# Designing a minibinder against a Rufibacter STAS/SEC14 domain

A tyrosine sits at the end of a helix in our target, a STAS/SEC14 domain-containing protein from Rufibacter, offering a broad ring for a partner to lean against. Our starting point is a helical minibinder of 93 residues. Every structure and outcome here is computed, and none has been checked by experiment.

Target sequence: MKLEYDPAKDVLMVEWPDFEEYAIPELHYTLDSIVEAVRSYDIKNLLIDARSAVIAVGQKEYDEIAGKFANNLLTTRLRKLARLITDSSIREAHVQSFKQNARFSFEVESFPTKEEALPWLERA

Starting binder: SPREAFRRLAEIAENLLRGLPGRASFESDEFRERFRAFFELLRSPDRDLSEAEREGARRIFRLLKAAVRAGEDPEALERIRRSLREASEEVLQ

Computed backbone of the complex, before any changes:
């Protein structure tokens, strides 16, 4: 997992980790470390790039892990979460369903490129 | 040693603040590289910081963010420099 921080935009940029069934505990630690960084450093904007992430777990298991991550972000002062649109039509449809059924304390939007996401993250 | 590691983090942060005369300064390649190095030090799992030193480092990070947002306000920047020095001294005592 790769993390970069832009202090001018107050954006934490994350390359989403691979989801492998035999590495679930390590995955939880990885996702928890992202939440802790957002919380501890009072980061306002998050950019998630899942375009290269391999999802090798079942959908229910993915939803539980990713859902826990999203819920843990509710304990932070995050304002905006941008995600980069993936090549998986199944994943994109699932994200839309999740957004419709979830209640976020922060704004969530999807973008085709980082260049389009960053101006949106910068807006107050 | 843990105290030396924290002292180095605090020194880097003070140097970063000294280089912040305004918004354009923090967008320079030099400032961004130094901030990236500071962020990597904060995240290192091999850092032997105590819990108090970790909390001090988090506070310093937040002060650096406030300084970037203060832009060209010299009074705000001076208050933030003082707060950073005070936070560092509280940990090192």
């Amino acid at each position: 997992m790769k993390l970069e921080y832009d202090p001018a935009k107050d954006v934490l940029m994350v390359e989403w980790p691979d989801f492998e069934e035999y590495a679930i505990p390590e995955l939880h630690y990885t996702l928890d470390s992202i939440v802790e960084a957002v919380r501890s450093y009072d980061i306002k904007n998050l950019l998630i790039d899942a375009r290269s992430a391999v999802i090798a777990v079942g959908q229910k298991e993915y939803d539980e892990i990713a859902g826990k991550f999203a819920n843990n972000l509710l304990t932070t002062r995050l304002r905006k979460l941008a995600r980069l649109i993936t090549d998986s039509s199944i994943r994109e449809a699932h994200v839309q369903s999740f957004k419709q059924n979830a209640r976020f304390s922060f704004e969530v939007e999807s973008f085709p490129t980082k260049e389009e996401a960053l101006p949106w993250l910068e807006r107050a | 040693s843990p105290r030396e590691a924290f002292r180095r983090l605090a020194e880097i942060a003070e140097n970063l603040l000294r280089g912040l005369p305004g918004r354009a300064s923090f967008e320079s390649d030099e400032f961004r590289e130094r901030f990236r190095a500071f962020f990597e030090l904060l995240r290192s799992p091999d850092r032997d910081l105590s819990e108090a030193e970790r909390e001090g480092a988090r506070r310093i990070f937040r002060l650096l963010k406030a300084a970037v947002r203060a832009g060209e306000d010299p009074e705000a920047l001076e208050r933030i420099r003082r707060s950073l020095r005070e936070a560092s001294e509280e940990v090192l005592q």

That tyrosine is the target's Tyr41. Along with Tyr5 and Leu12 on strands and Pro7 in a loop, it forms a largely nonpolar patch, which the binder covers with its third and fourth helices. Each mutant is built on the best design so far and compared with it.

## The polar rim and the aromatic center

Swapping in R58Q and K65Q is predicted to make a far weaker binder. In the fourth helix, Arg58 originally rests against the target's Ser40 and Tyr41, while Lys65 forms a salt bridge with Asp10 and hydrogen bonds to the backbone of Tyr41 and Asp42. The mutant cannot be placed reliably on the target. Glutamine lacks the charge for that bridge, though either replacement could be responsible.

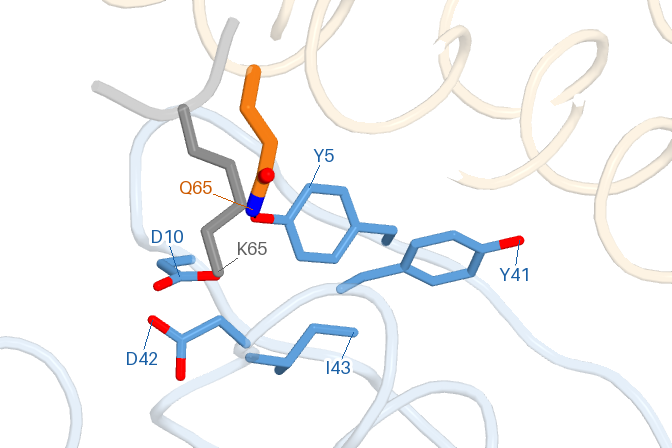
K65Q near the target's Asp10, Tyr41 and Asp42, with the old side chain gray, the new one orange and target residues blue. Throughout, dashed lines are the polar contacts of just the one model drawn; a bond that most other predictions lack is treated as absent in the text.

For F39L with F61H, the prediction is severely impaired binding. The binder's Phe39, in the third helix, and Phe61, in the fourth, both touch the target's Tyr5 and Tyr41, and Phe39 also reaches Leu12. No dependable binding position emerges afterward. A smaller leucine and a more polar histidine probably cover this patch poorly.

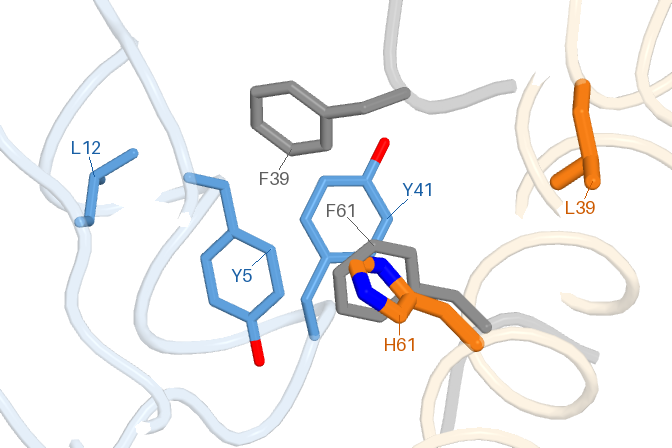
F61H and F39L, laid onto the earlier design's pose, with the target's Tyr5, Leu12 and Tyr41.

## Around the target's Pro7 and Ala8

Carrying F26M and V68E, the binder is expected to bind far worse. Phe26, in its second helix, only grazes the target's Ala8, while Val68, in the fourth, sits against Pro7. The mutant's placement is uncertain. Putting a charge against proline's nonpolar ring is a plausible cost, but the two effects cannot be separated.

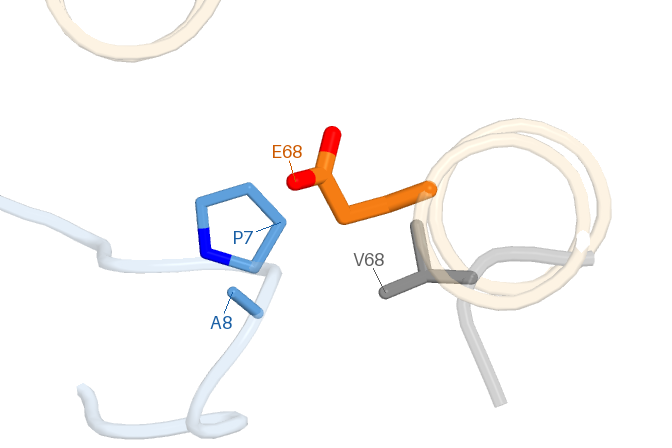
V68E beside the target's Pro7 and Ala8.

F26A may make the binder more potent, according to the prediction. Alanine brushes the target's Ala8 just as lightly, but the binder's Phe31 now meets Pro7, and its Glu27 approaches the similarly charged Glu122. Removing the bulky ring may let this edge settle closer. We carry F26A forward.

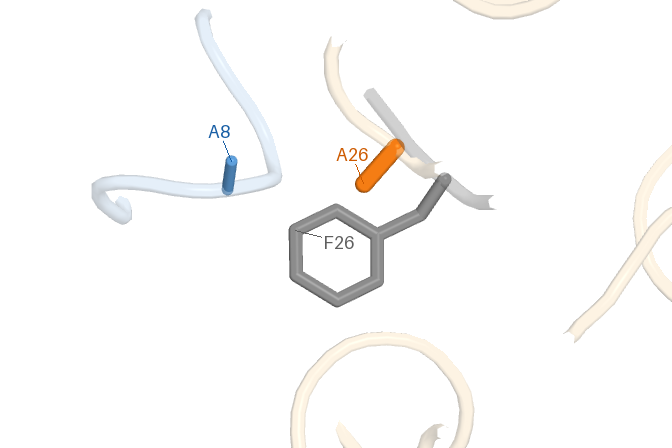
F26A beside the target's Ala8.

With V68I and S88T, the modelled complex appears more stable. Isoleucine keeps valine's contact with the target's Pro7, and position 88, in the fifth helix, makes no lasting contact either way. The binder's Arg62 also gains a contact with Tyr41. An extra carbon may suit the proline, though neither replacement is tested alone. Both are kept.

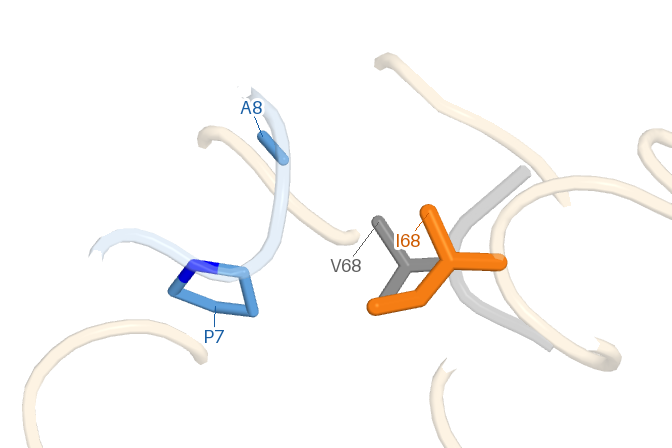
V68I beside the target's Pro7 and Ala8.

## The binder's third helix and its neighbors

Introducing E27L and L42W should, by the prediction, leave a much weaker binder. Leu27 removes the like-charge pairing with the target's Glu122 but hardly reaches Ala8, which Glu27 lay against. Trp42 touches Tyr41 as leucine did, yet the binder moves: Arg58 and Arg62 lose Tyr41, and Ala26 loses Ala8. The large indole may crowd out its neighbors.

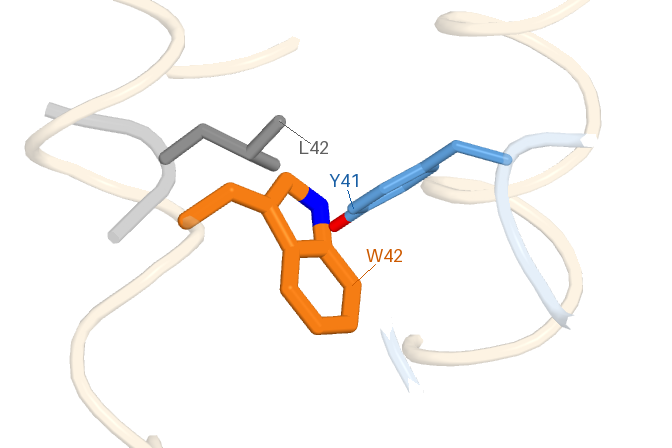
L42W against the target's Tyr41.

The computed result for F31L is sharply impaired binding. The binder's Phe31 lies against the target's Pro7, whereas leucine makes no steady contact and the binder changes position. Aromatic faces pair well with proline rings, and leucine seems too short to substitute.

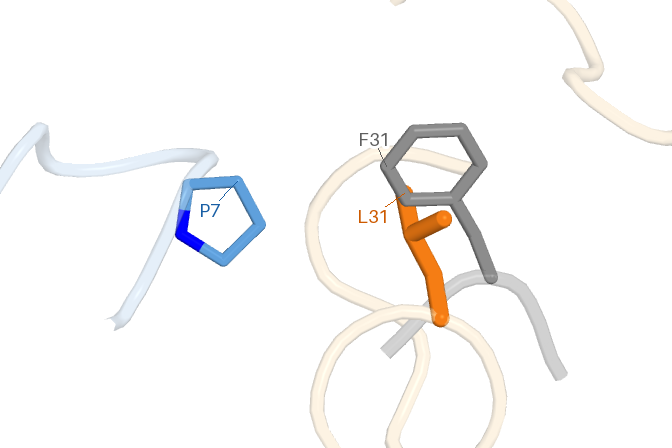
F31L near the target's Pro7.

Carrying F35I, the binder is predicted to bind far worse. Its Phe35 spans the target's Tyr5 and Pro7, but isoleucine reaches only Pro7. The binder's Ala26, Glu27 and Phe31 also slip from their target neighbors. Arg36 gains a hydrogen bond to the Tyr5 backbone, apparently too little to make up for the missing ring.

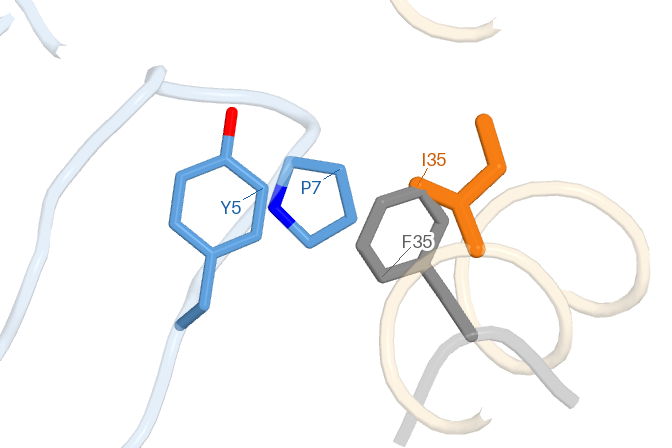
F35I with the target's Tyr5 and Pro7.

L42I with K65I may render the binder far less potent, as modelled. No trustworthy complex emerges to compare with Leu42's contact on the target's Tyr41 or Lys65's bonds to Asp10, Tyr41 and Asp42. Isoleucine cannot make lysine's side-chain bonds, and its different branching may also matter at position 42.

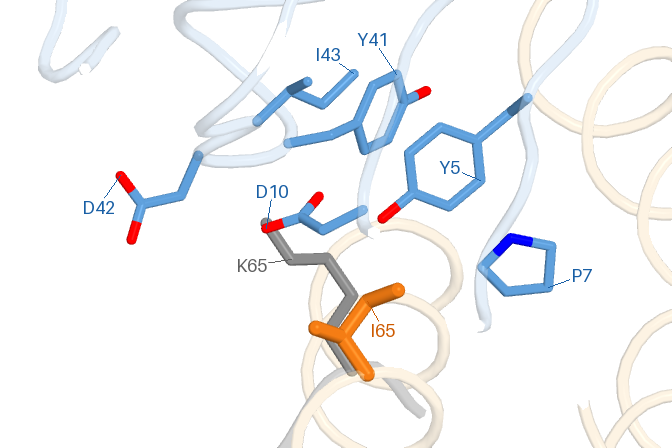
K65I near the target's Asp10, Tyr41 and Asp42.

## In and around the fourth helix

With E51P, the computed complex appears about as stable as that of the best design so far. Neither residue holds a contact with the target, although the binder's Ala26 loses touch with Ala8. Proline often disrupts helices, but this position near the start of the fourth seems to tolerate it. The replacement is not kept.

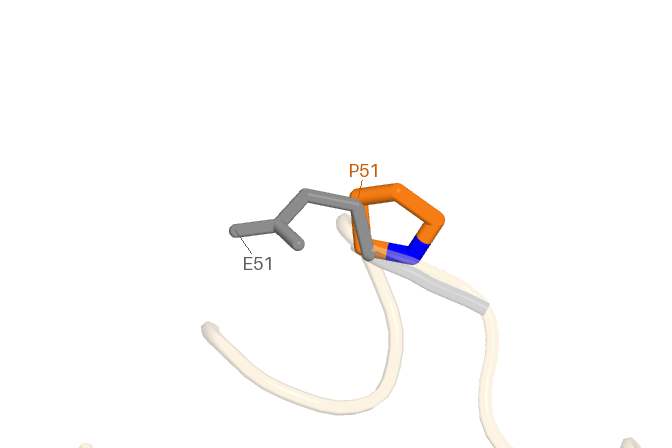
E51P, with no target residue close enough to draw.

Swapping in F35L and F61V is expected to weaken binding greatly. The binder's two rings flank the target's Tyr5, with Phe35 also touching Pro7 and Phe61 touching Tyr41. The mutant has no reliable placement, suggesting that smaller nonpolar side chains cannot fill the same space.

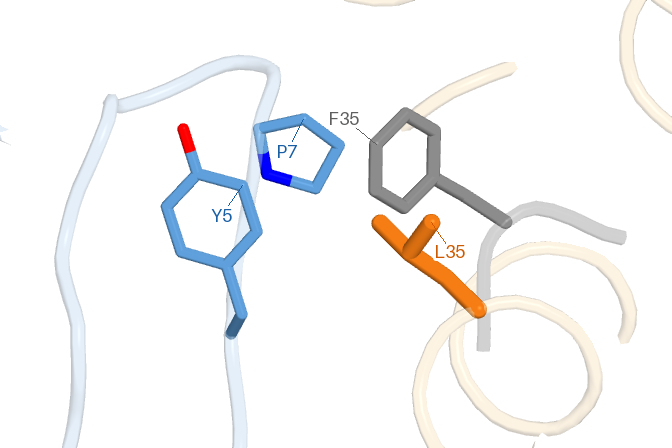
F35L with the target's Tyr5 and Pro7.

The forecast for R54E is essentially unaltered binding. This fourth-helix position has no sustained target contact before or after, which probably explains why a charge reversal matters so little. We stay with Arg54.

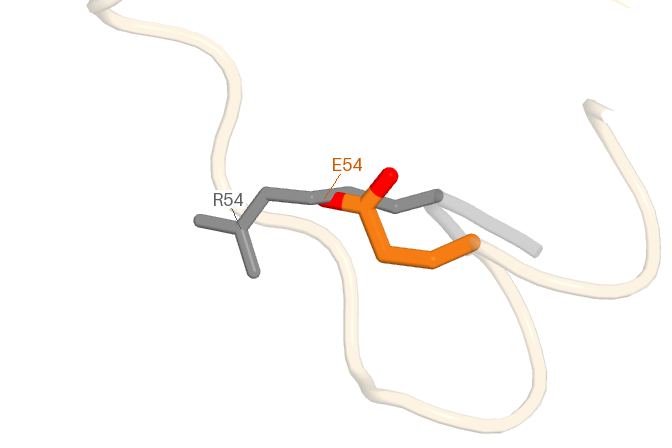
R54E, with no target residue near enough to show.

## The edges of the site and beyond

Carrying E27Q and R43Y, the binder is predicted to bind worse. Gln27 sheds the like-charge pairing with the target's Glu122 but only skims Ala8. In the third helix, Tyr43 keeps arginine's contact with the target's Leu3, adds Ala37 and hydrogen bonds to Ser33. The looser fit at Ala8 may matter, but the contacts do not clearly explain the decline.

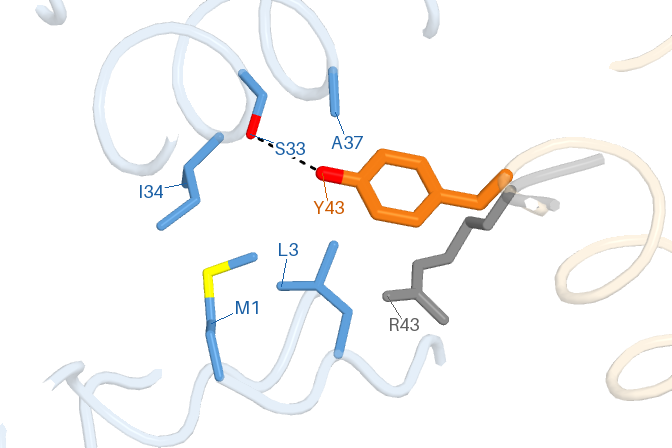
R43Y among the target's Leu3, Ser33 and Ala37.

I12L with P45L may render the binder more potent in the modelled complex. Neither position, in the first and third helices respectively, steadily touches the target before or after. Elsewhere, the binder's Arg47 now rests against the target's Tyr29 and hydrogen bonds to it, and Arg58 gains a salt bridge with Glu36. The effect is presumably indirect, perhaps a small adjustment of the helices. Both replacements go forward.

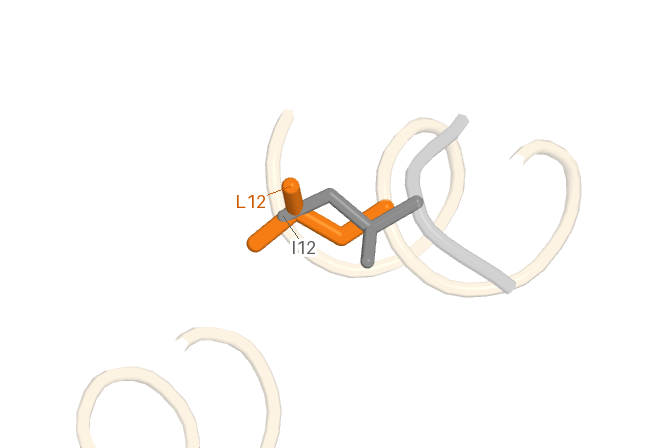
I12L, with no target residue within drawing range.

## Facing the target's Tyr5 and Tyr41

With F35M and R58Q, the predicted complex looks far less stable. Methionine still touches the target's Tyr5 and Pro7. Gln58 stays against Ser40 and Tyr41 but trades the Glu36 salt bridge for a hydrogen bond to Ser40. The binder's Phe39 loses Glu4, and its Arg62 loses Tyr41. The missing ring, the missing charge or both may be responsible.

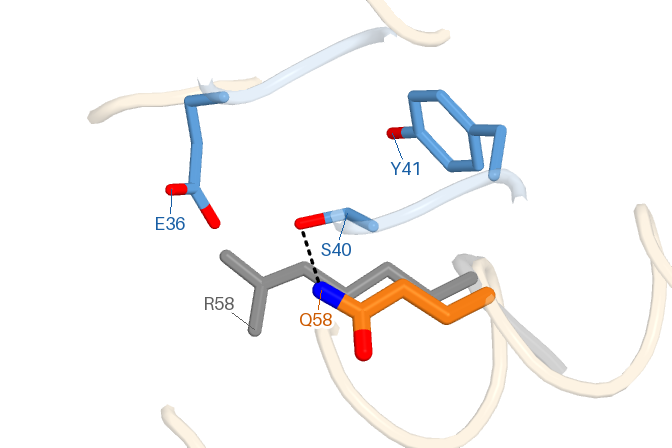
R58Q near the target's Glu36, Ser40 and Tyr41.

Putting in R23W and F61Y gives a much weaker binder in the prediction, with no credible placement. Arg23, in the second helix, forms a salt bridge with the target's Glu122 and a hydrogen bond to the Ala8 backbone, and tryptophan cannot reproduce that pair. Tyr61 also brings a hydroxyl to where phenylalanine meets the target's Tyr5 and Tyr41, so the cause is ambiguous.

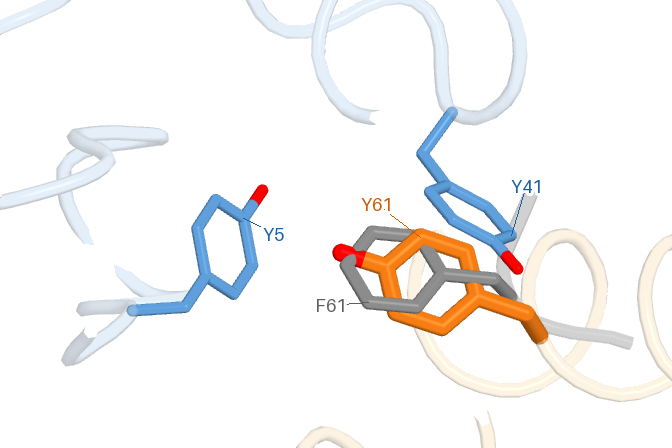
F61Y with the target's Tyr5 and Tyr41.

Modelling F35K with F61W yields heavily impaired binding. Lysine brings a charge to the binder's contact with the target's Tyr5 and Pro7, while tryptophan adds bulk by Tyr5 and Tyr41. Either could spoil the fit, though the mutant's position is too uncertain to tell.

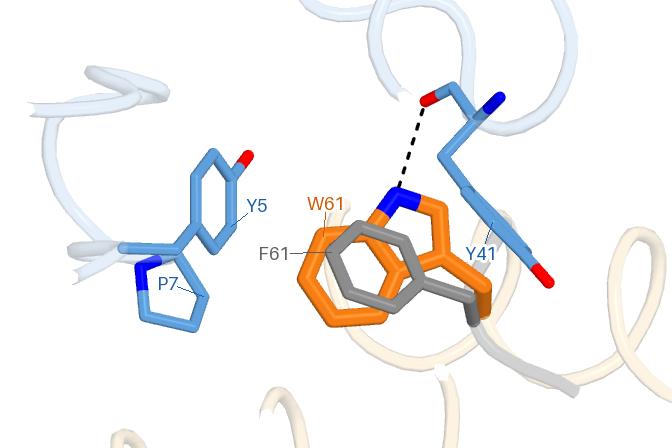
F61W near the target's Tyr5, Pro7 and Tyr41.

Carrying R58W and K65E, the binder is expected to bind far worse, and its placement is unresolved. Both replacements remove a salt-bridge partner, for the target's Glu36 and Asp10 respectively. Glutamate also puts a negative charge near Asp10 and Asp42, where repulsion is likely.

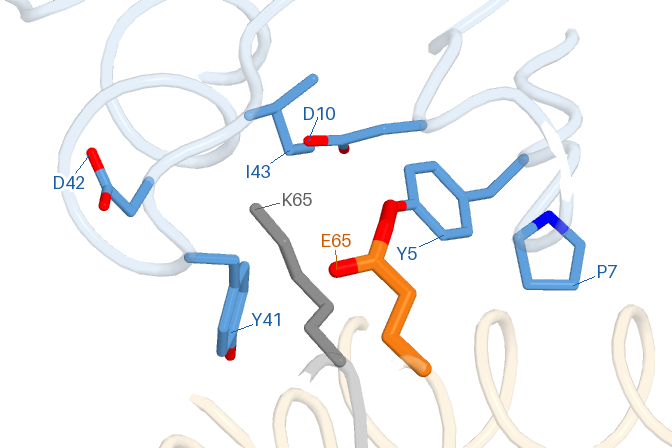
K65E near the target's Asp10, Tyr41 and Asp42.

## What the target asks of a binder

The best design overall carries I12L, F26A, P45L, V68I and S88T. It is predicted to bind far better than the starting design, with a confidently modelled interface.

Final binder: SPREAFRRLAELAENLLRGLPGRASAESDEFRERFRAFFELLRSLDRDLSEAEREGARRIFRLLKAAIRAGEDPEALERIRRSLREATEEVLQ

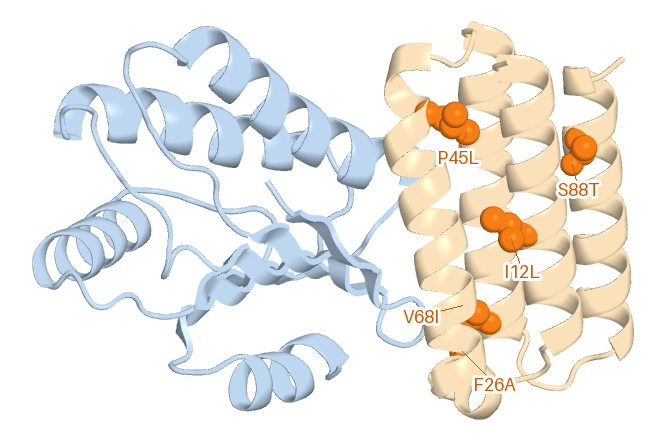
The final complex, with the target pale blue, the binder pale orange and side chains that differ from the start as orange spheres.

The predictions favor a center of binder phenylalanines at 31, 35, 39 and 61, covering the target's Tyr5, Pro7, Leu12 and Tyr41. The evidence is cleanest for Phe31 and Phe35, since the others change only in pairs. Around them, the favored design has a small residue at binder position 26 and medium nonpolar ones at 42 and 68.

At the rim, the predictions favor positive charges facing the target's acids: the binder's Lys65 at Asp10, Arg58 at Glu36 and Arg23 at Glu122, although none is tested alone. Its Arg47 and Arg62 add hydrogen bonds to Tyr29 and the Ser40 backbone, while positions 51 and 54 tolerate the replacements tried. The changes to avoid are trading the central rings for smaller or polar side chains, adding bulk beside the target's Tyr41, and removing the charges that form the salt bridges.